Target, a C-type lysozyme inhibitor domain-containing protein from Pseudomonadota: MIRHTLAALALAGTAVSVAHAAQLTVEEIDADARQQAVYQCANQKQPVRVSYWLAGNGQSFALVPVNGKQMLFVDTVSASGARYQAGRYTWWTKGKEATLRDEIADPNSPPLLGDCAQVEKKKKKG

Starting design, a 72-residue minibinder: GDELRVRYPSRDPRYPGVESVTIAEFDGRAAVLVQYRDGDETRYLVPADFPADDPRYTPETLIREVERAIRS

Predicted starting complex, target first:
């Protein structure tokens, strides 16, 4: 409460913190249906399948294979394209192009998935 | 579309610098996004590069780590 300047003096102002100490109100946010995209990357023969979700709070998520295991990425602010982060890994997309990089790898090392291009718009429809 | 779970803990006024915490889980994998009040920087509490089967990094453990970090 920013307006607490004087009222906070009357209270410990922050007894609010104690009231919330036992609280863990955890809201479930609905996400849109999973959307999938298939990429062909220069340094990999097999196509790479990536899943995307948009949650109701506006946050996006991506499921990207890293070292043979699916990892969940969260979007972050990006000046160009869409950036998804999972720890040290960055999945970056722009238009139909994408790249998976290990941010702690030497810049001389190739990306984990380089020059990826979305191959066909195959929406998952049964 | 389906089983992505997105959890949004209520704001804790004891930590006024933390604007929001979002926790997502799919198939035993988790991602945690912490946004700070100034809006210029986003920090992750737990990197998603840990093994999905590591018992130290379950969704419950991640929530507990967030609570511990906020409380200290």
């Amino acid at each position: 409460m920013i307006r607490h300047t004087l009222a906070a003096l009357a209270l410990a102002g922050t007894a609010v913190s104690v009231a919330h100490a036992a609280q863990l109100t955890v809201e479930e946010i609905d996400a849109d249906a999973r959307q999938q995209a298939v990429y062909q990357c220069a340094n990999q023969k097999q196509p790479v399948r990536v899943s995307y979700w948009l949650a109701g709070n506006g946050q996006s998520f991506a499921l990207v294979p890293v070292n043979g295991k699916q990892m969940l990425f969260v979007d972050t602010v990006s000046a160009s394209g869409a950036r998804y982060q999972a720890g040290r890994y960055t999945w970056w997309t722009k238009g139909k192009e994408a790249t998976l990089r290990d941010e702690i790898a030497d810049p001389n090392s190739p990306p984990l998935l380089g020059d990826c291009a979305q191959v066909e718009k195959k929406k998952k429809k049964g | 579309g389906d089983e992505l779970r997105v959890r949004y803990p209520s704001r804790d006024p004891r930590y006024p610098g933390v604007e929001s915490v979002t926790i997502a889980e799919f198939d035993g994998r988790a991602a945690v996004l912490v946004q700070y009040r100034d809006g210029d920087e986003t920090r992750y509490l737990v990197p998603a590069d840990f093994p999905a089967d590591d018992p130290r990094y379950t969704p419950e453990t991640l929530i507990r780590e967030v609570e511990r970090a906020i409380r200290s």

At the site, the binder's first strand pairs with the target backbone at E27 and I29. Binder L4, A24, F26, A31 and L33 cover a hydrophobic patch formed by target W53, F61, L63, L72 and V74.

All structures and binding outcomes here are predicted; none is measured. Each mutant carries swaps in the binder and is compared with the parent sequence, meaning the best design so far.

## Mutant 1: position 8

What does Y8→A do in the first strand? The mutant is predicted to bind better and becomes the parent sequence. Like tyrosine, alanine makes a backbone hydrogen bond with target E27 and touches target I29. The ring seems dispensable, though these unchanged contacts do not explain the gain.

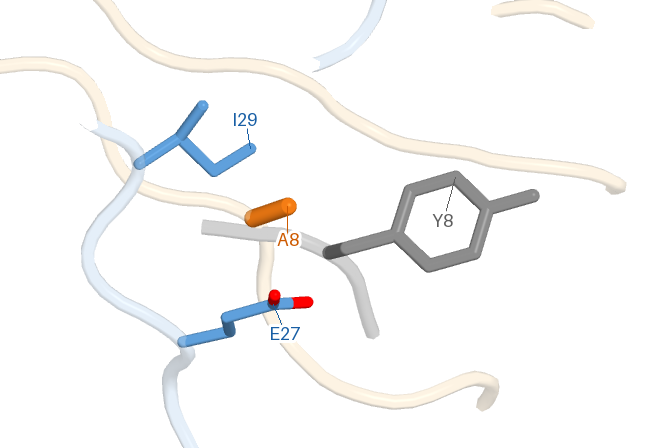
Y8→A beside target E27 and I29, with the old binder laid onto the new pose, the old side chain gray, the new one orange and target residues blue. The close-ups each come from a single predicted structure, whose polar contacts are dashed; the text follows the consensus of the predictions, so the two can differ.

## Mutant 2: position 49

How does D49→V fare in the fifth strand? Predicted binding is far worse, with no reliable placement of the binder. Aspartate lies against target M71, a neighbor that ought to suit valine too, so this contact alone does not explain the loss.

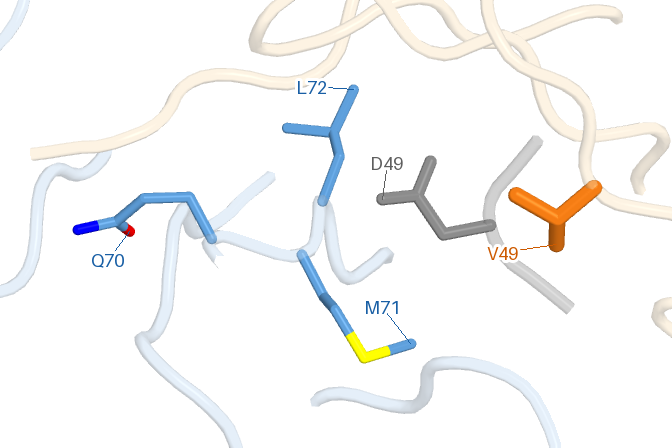
D49→V laid onto the parent's pose, near target Q70, M71 and L72.

## Mutant 3: positions 7, 14 and 59

What follows from combining R7→M, R14→P and P59→D? This mutant is predicted to bind far worse, and no convincing complex emerges. In the parent, strand residue R7 rests on target V26 and E28, loop residue R14 meets target A22, and helix residue P59 grazes target L24. Losing positive charge near an acidic strand may hurt, but no single swap can be blamed.

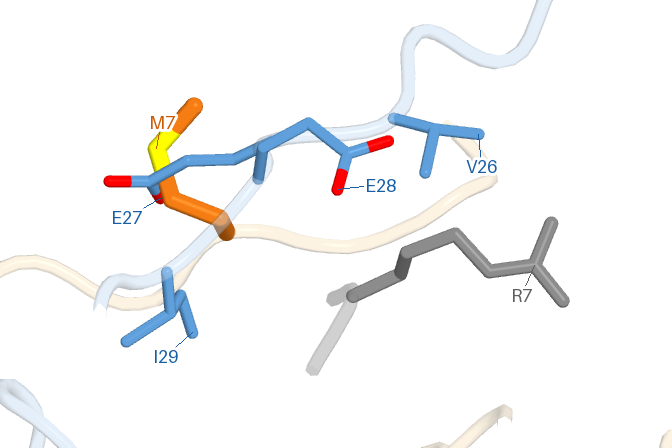
R7→M laid onto the parent's pose, beside target V26 through I29.

## Mutant 4: position 14

What happens with R14→F alone? Modelled binding is far worse, and the pose becomes uncertain. Arginine contacts target A22, and a rigid, nonpolar ring may be a poor substitute for a flexible, charged chain in this loop.

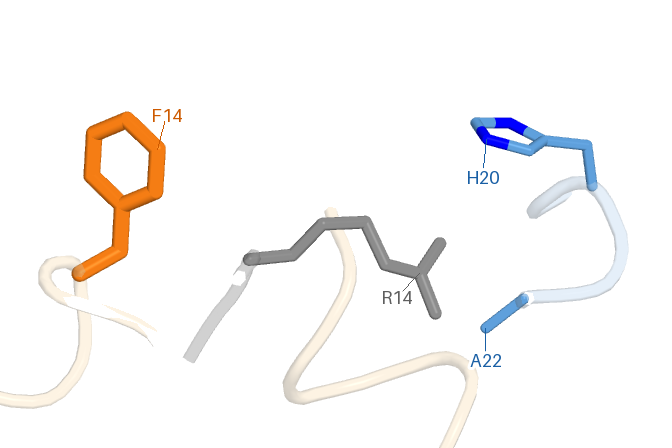
R14→F laid onto the parent's pose, near target H20 and A22.

## Mutant 5: position 6

How does the first strand respond to V6→R? The binder is predicted to bind far worse and finds no dependable pose. Valine pairs with the backbone of target I29 and nestles among target I29, A55 and F61. That compact, nonpolar space probably cannot house a long, charged side chain.

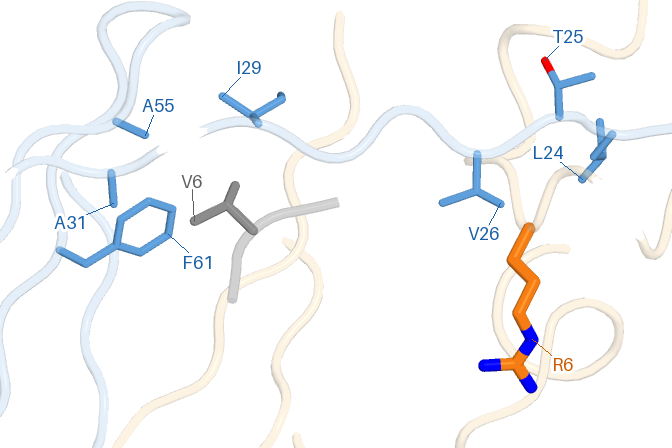
V6→R laid onto the parent's pose, near target I29, A55 and F61.

## Mutant 6: position 43

What is the effect of R43→V in the fourth strand? The prediction is far worse binding, without a trustworthy pose. R43 has no consistent contact with the target, so the interface offers no explanation. It may support the binder's own fold.

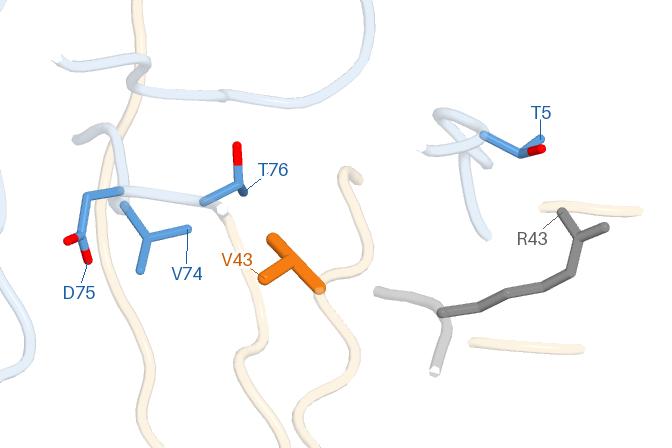
R43→V laid onto the parent's pose, with target V74, D75 and T76.

## Mutant 7: position 10

What comes of S10→N, just past the first strand? It is predicted to bind far worse, leaving the binder's placement unresolved. Serine sits against target T25 and hydrogen-bonds to both its backbone and its side chain. Asparagine is also polar, but may be too large for this spot.

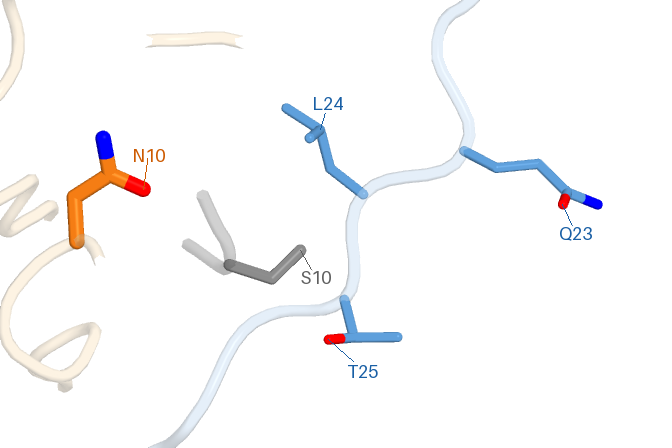
S10→N laid onto the parent's pose, beside target Q23, L24 and T25.

## Mutant 8: positions 25, 29 and 46

How do E25→F, R29→Q and V46→H act together? Predicted binding is worse, and the pose shifts. Position 25 only brushes target L72 either way. In the third strand, Q29 keeps arginine's hydrogen bond to the target Q70 backbone, adds one to that of target L72, and leans on target M71.

In the loop, H46 loses valine's packing against target V74 and Q85 and its backbone bond with target G87. That loss is a plausible cause, though the swaps are not separated.

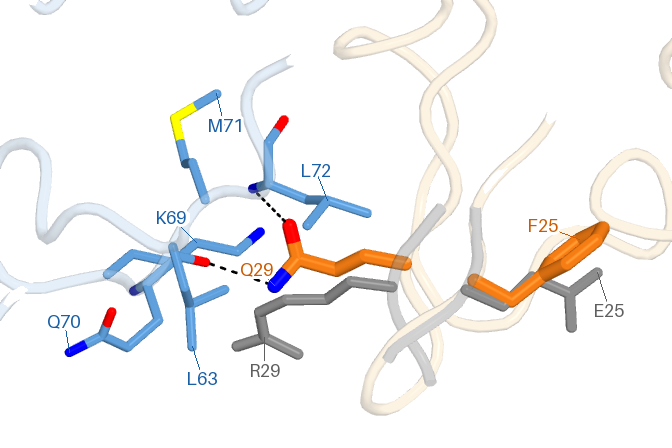
R29→Q and E25→F near target L63 and K69 through L72.

## Mutant 9: positions 9, 32 and 33

Where do P9→L, V32→A and L33→V lead? The trio is predicted to bind better, and all three enter the parent sequence. Proline hardly reaches the target, whereas L9 lies against target L24 and T25. In the third strand, position 32 still skims target V74, and position 33 still meets target Q59 and V74.

Elsewhere, binder Y15, Y44 and P47 gain contacts, while binder S10 and R29 lose some. Leucine may help by adding nonpolar surface and suiting a strand better than proline, but it is not tested alone.

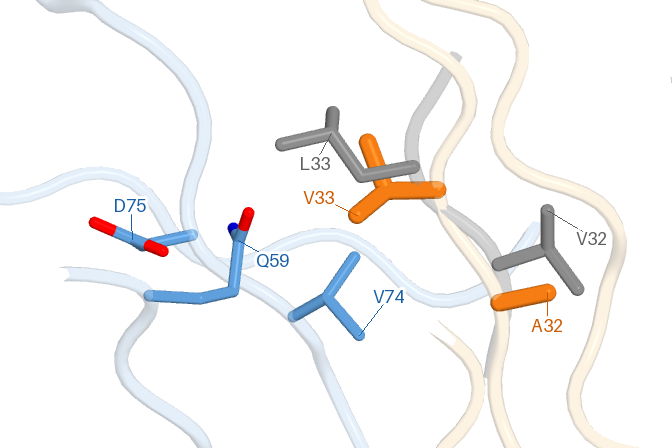
L33→V and V32→A beside target Q59, V74 and D75.

## Mutant 10: position 8

What if A8→Y brings the tyrosine back? Predicted binding stays about level, and the parent keeps alanine. Tyrosine retains the contacts with target E27 and I29 and also reaches target N57, to no clear benefit. Alanine's earlier advantage apparently depends on the surrounding sequence.

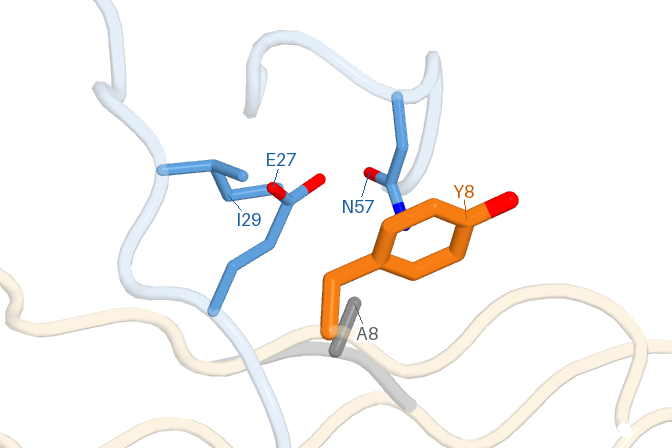
A8→Y beside target E27, I29 and N57.

## Mutant 11: positions 6, 32 and 63

What do V6→R, A32→E and I63→R do as a set? Computed binding is far worse, with no credible complex. In the parent, A32 only grazes target V74, as helix residue I63 does target L24, while V6 fits among target I29, A55 and F61. Given mutant 5, V6→R could account for the loss by itself.

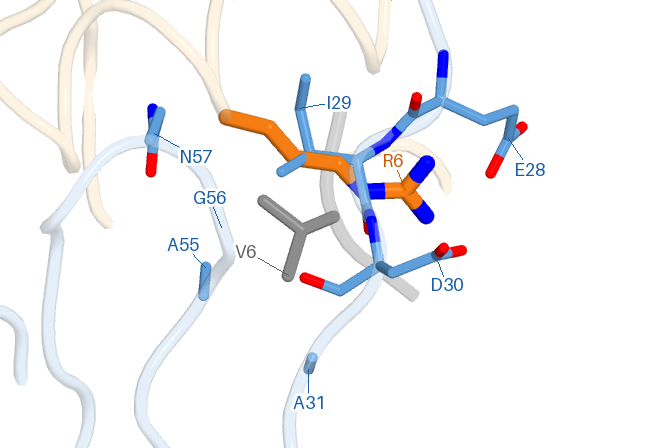
V6→R laid onto the parent's pose, near target I29, A31 and A55.

## Mutant 12: position 10

How does the loop take S10→L? The mutant is predicted to bind far worse and cannot be placed reliably. S10 has no persistent target contact in this parent, so lost contacts do not explain the result. As with asparagine, size or loop shape may matter.

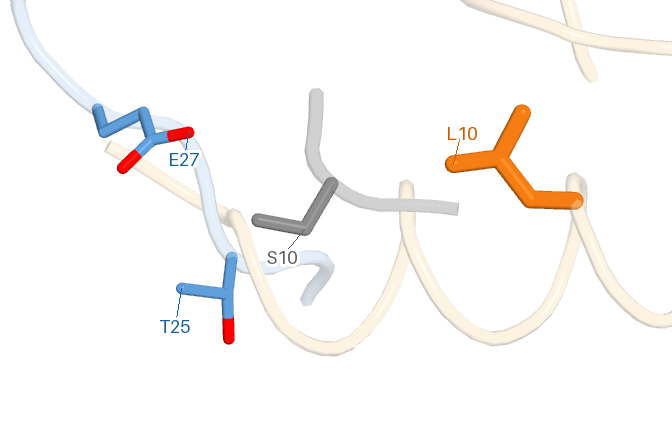
S10→L laid onto the parent's pose, near target T25 and E27.

## Mutant 13: position 26

What does F26→Y change in the second strand? Predicted binding is much the same, so phenylalanine stays. Both rings rest against target W53 and L63. Tyrosine's hydroxyl adds a hydrogen bond to target R34, which may merely replace bonds to water.

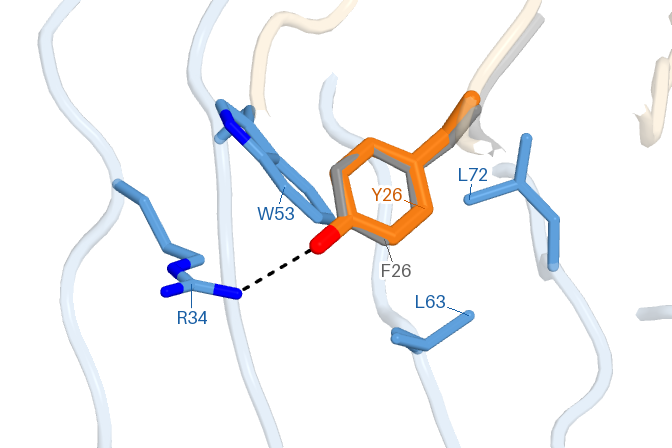
F26→Y among target R34, W53, L63 and L72.

## Mutant 14: position 14

How does R14→K compare? It makes little difference to modelled binding, and the parent retains arginine. Lysine has only a glancing contact with target A22, where arginine sits closer. Set beside the phenylalanine result, this suggests that charge or flexibility matters more than that contact.

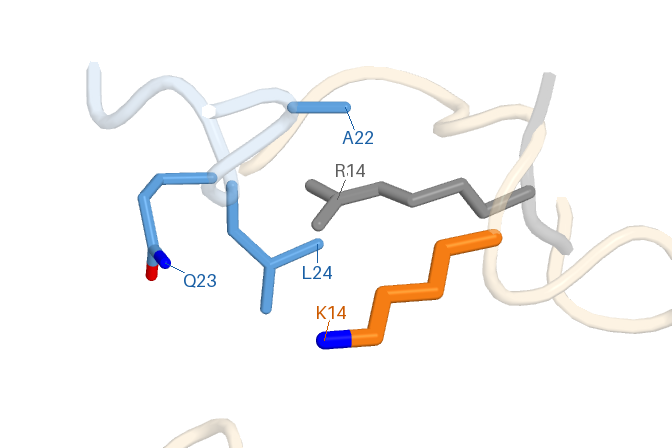
R14→K beside target A22, Q23 and L24.

## Mutant 15: position 33

What happens when V33→L restores leucine? The mutant is predicted to bind far better and takes over as the parent sequence. Valine touches target Q59 and V74, while the longer leucine spans target V74 and T76. Binder S10 also gains packing with target T25 and a hydrogen bond to target E27, and binder T22 meets target F61, although a few other contacts go.

Leucine's reach may seat the whole sheet better. Mutant 9 therefore probably improves despite its valine.

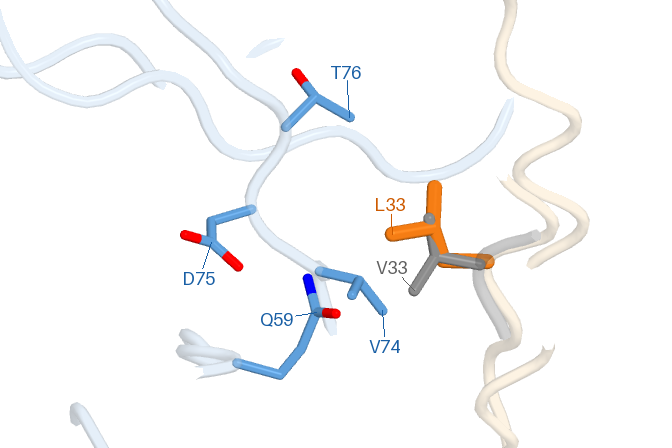
V33→L beside target Q59, V74, D75 and T76.

## Mutant 16: positions 3, 9 and 10

What is the joint effect of E3→A, L9→R and S10→V? Binding is predicted to be worse. Loop position 3 has no stable target contact before or after. R9 keeps leucine's contact with target L24, reaches target V26 and hydrogen-bonds to target T25. V10, however, loses serine's bonds to target T25 and E27. This fits the other losses at position 10, though the three effects cannot be separated.

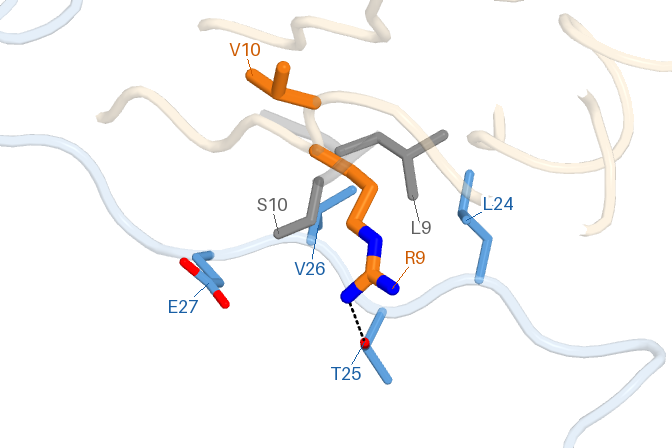
L9→R and S10→V along target L24 through E27.

## Mutant 17: position 48

What does A48→Y do in its loop? It is predicted to bind far worse. Alanine touches only target A86, and tyrosine adds target M71, G87, R88 and Y89. Meanwhile, binder S10 loses its hydrogen bond to target E27, and binder Y44 its bond to the target V77 backbone. The bulky ring may gain local contact at the expense of the wider fit.

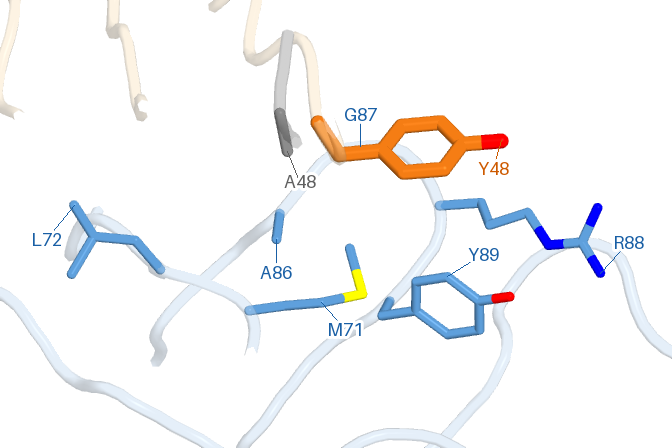
A48→Y near target M71, L72 and A86 through Y89.

## The resulting design

The best design overall is mutant 15: GDELRVRALSRDPRYPGVESVTIAEFDGRAAALVQYRDGDETRYLVPADFPADDPRYTPETLIREVERAIRS

It differs from the start by Y8→A, P9→L and V32→A and is predicted to bind far better, with a confidently modelled interface.

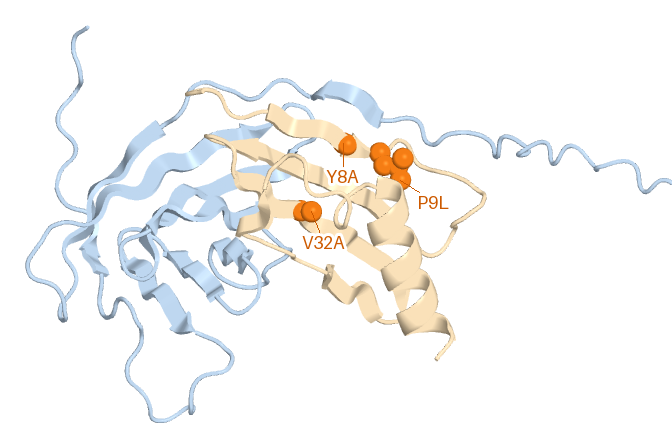
The whole final complex, with the target pale blue, the binder pale orange and side chains that differ from the start as orange spheres.

## What this target wants

The predictions favor a binder whose backbone at positions 6, 8 and 10 pairs with target I29, E27 and T25. Along that edge, they favor a compact hydrophobic residue at 6 and serine at 10. Alanine suffices at 8, and leucine at 9 covers target L24, though its benefit is not isolated.

Across the hydrophobic patch, the favored binder has L4 and an aromatic ring at 26 against target W53, and leucine rather than valine at 33 against target V74 and T76. Around the rim, it keeps a flexible positive residue at 14, along with V46, a small A48 and D49.

The predictions argue against arginine at binder position 6, larger residues at 10, aromatic rings at 14 or 48, and valine at 43 or 49. Extra contacts alone do not ensure better predicted binding, especially when hydrogen bonds elsewhere are lost.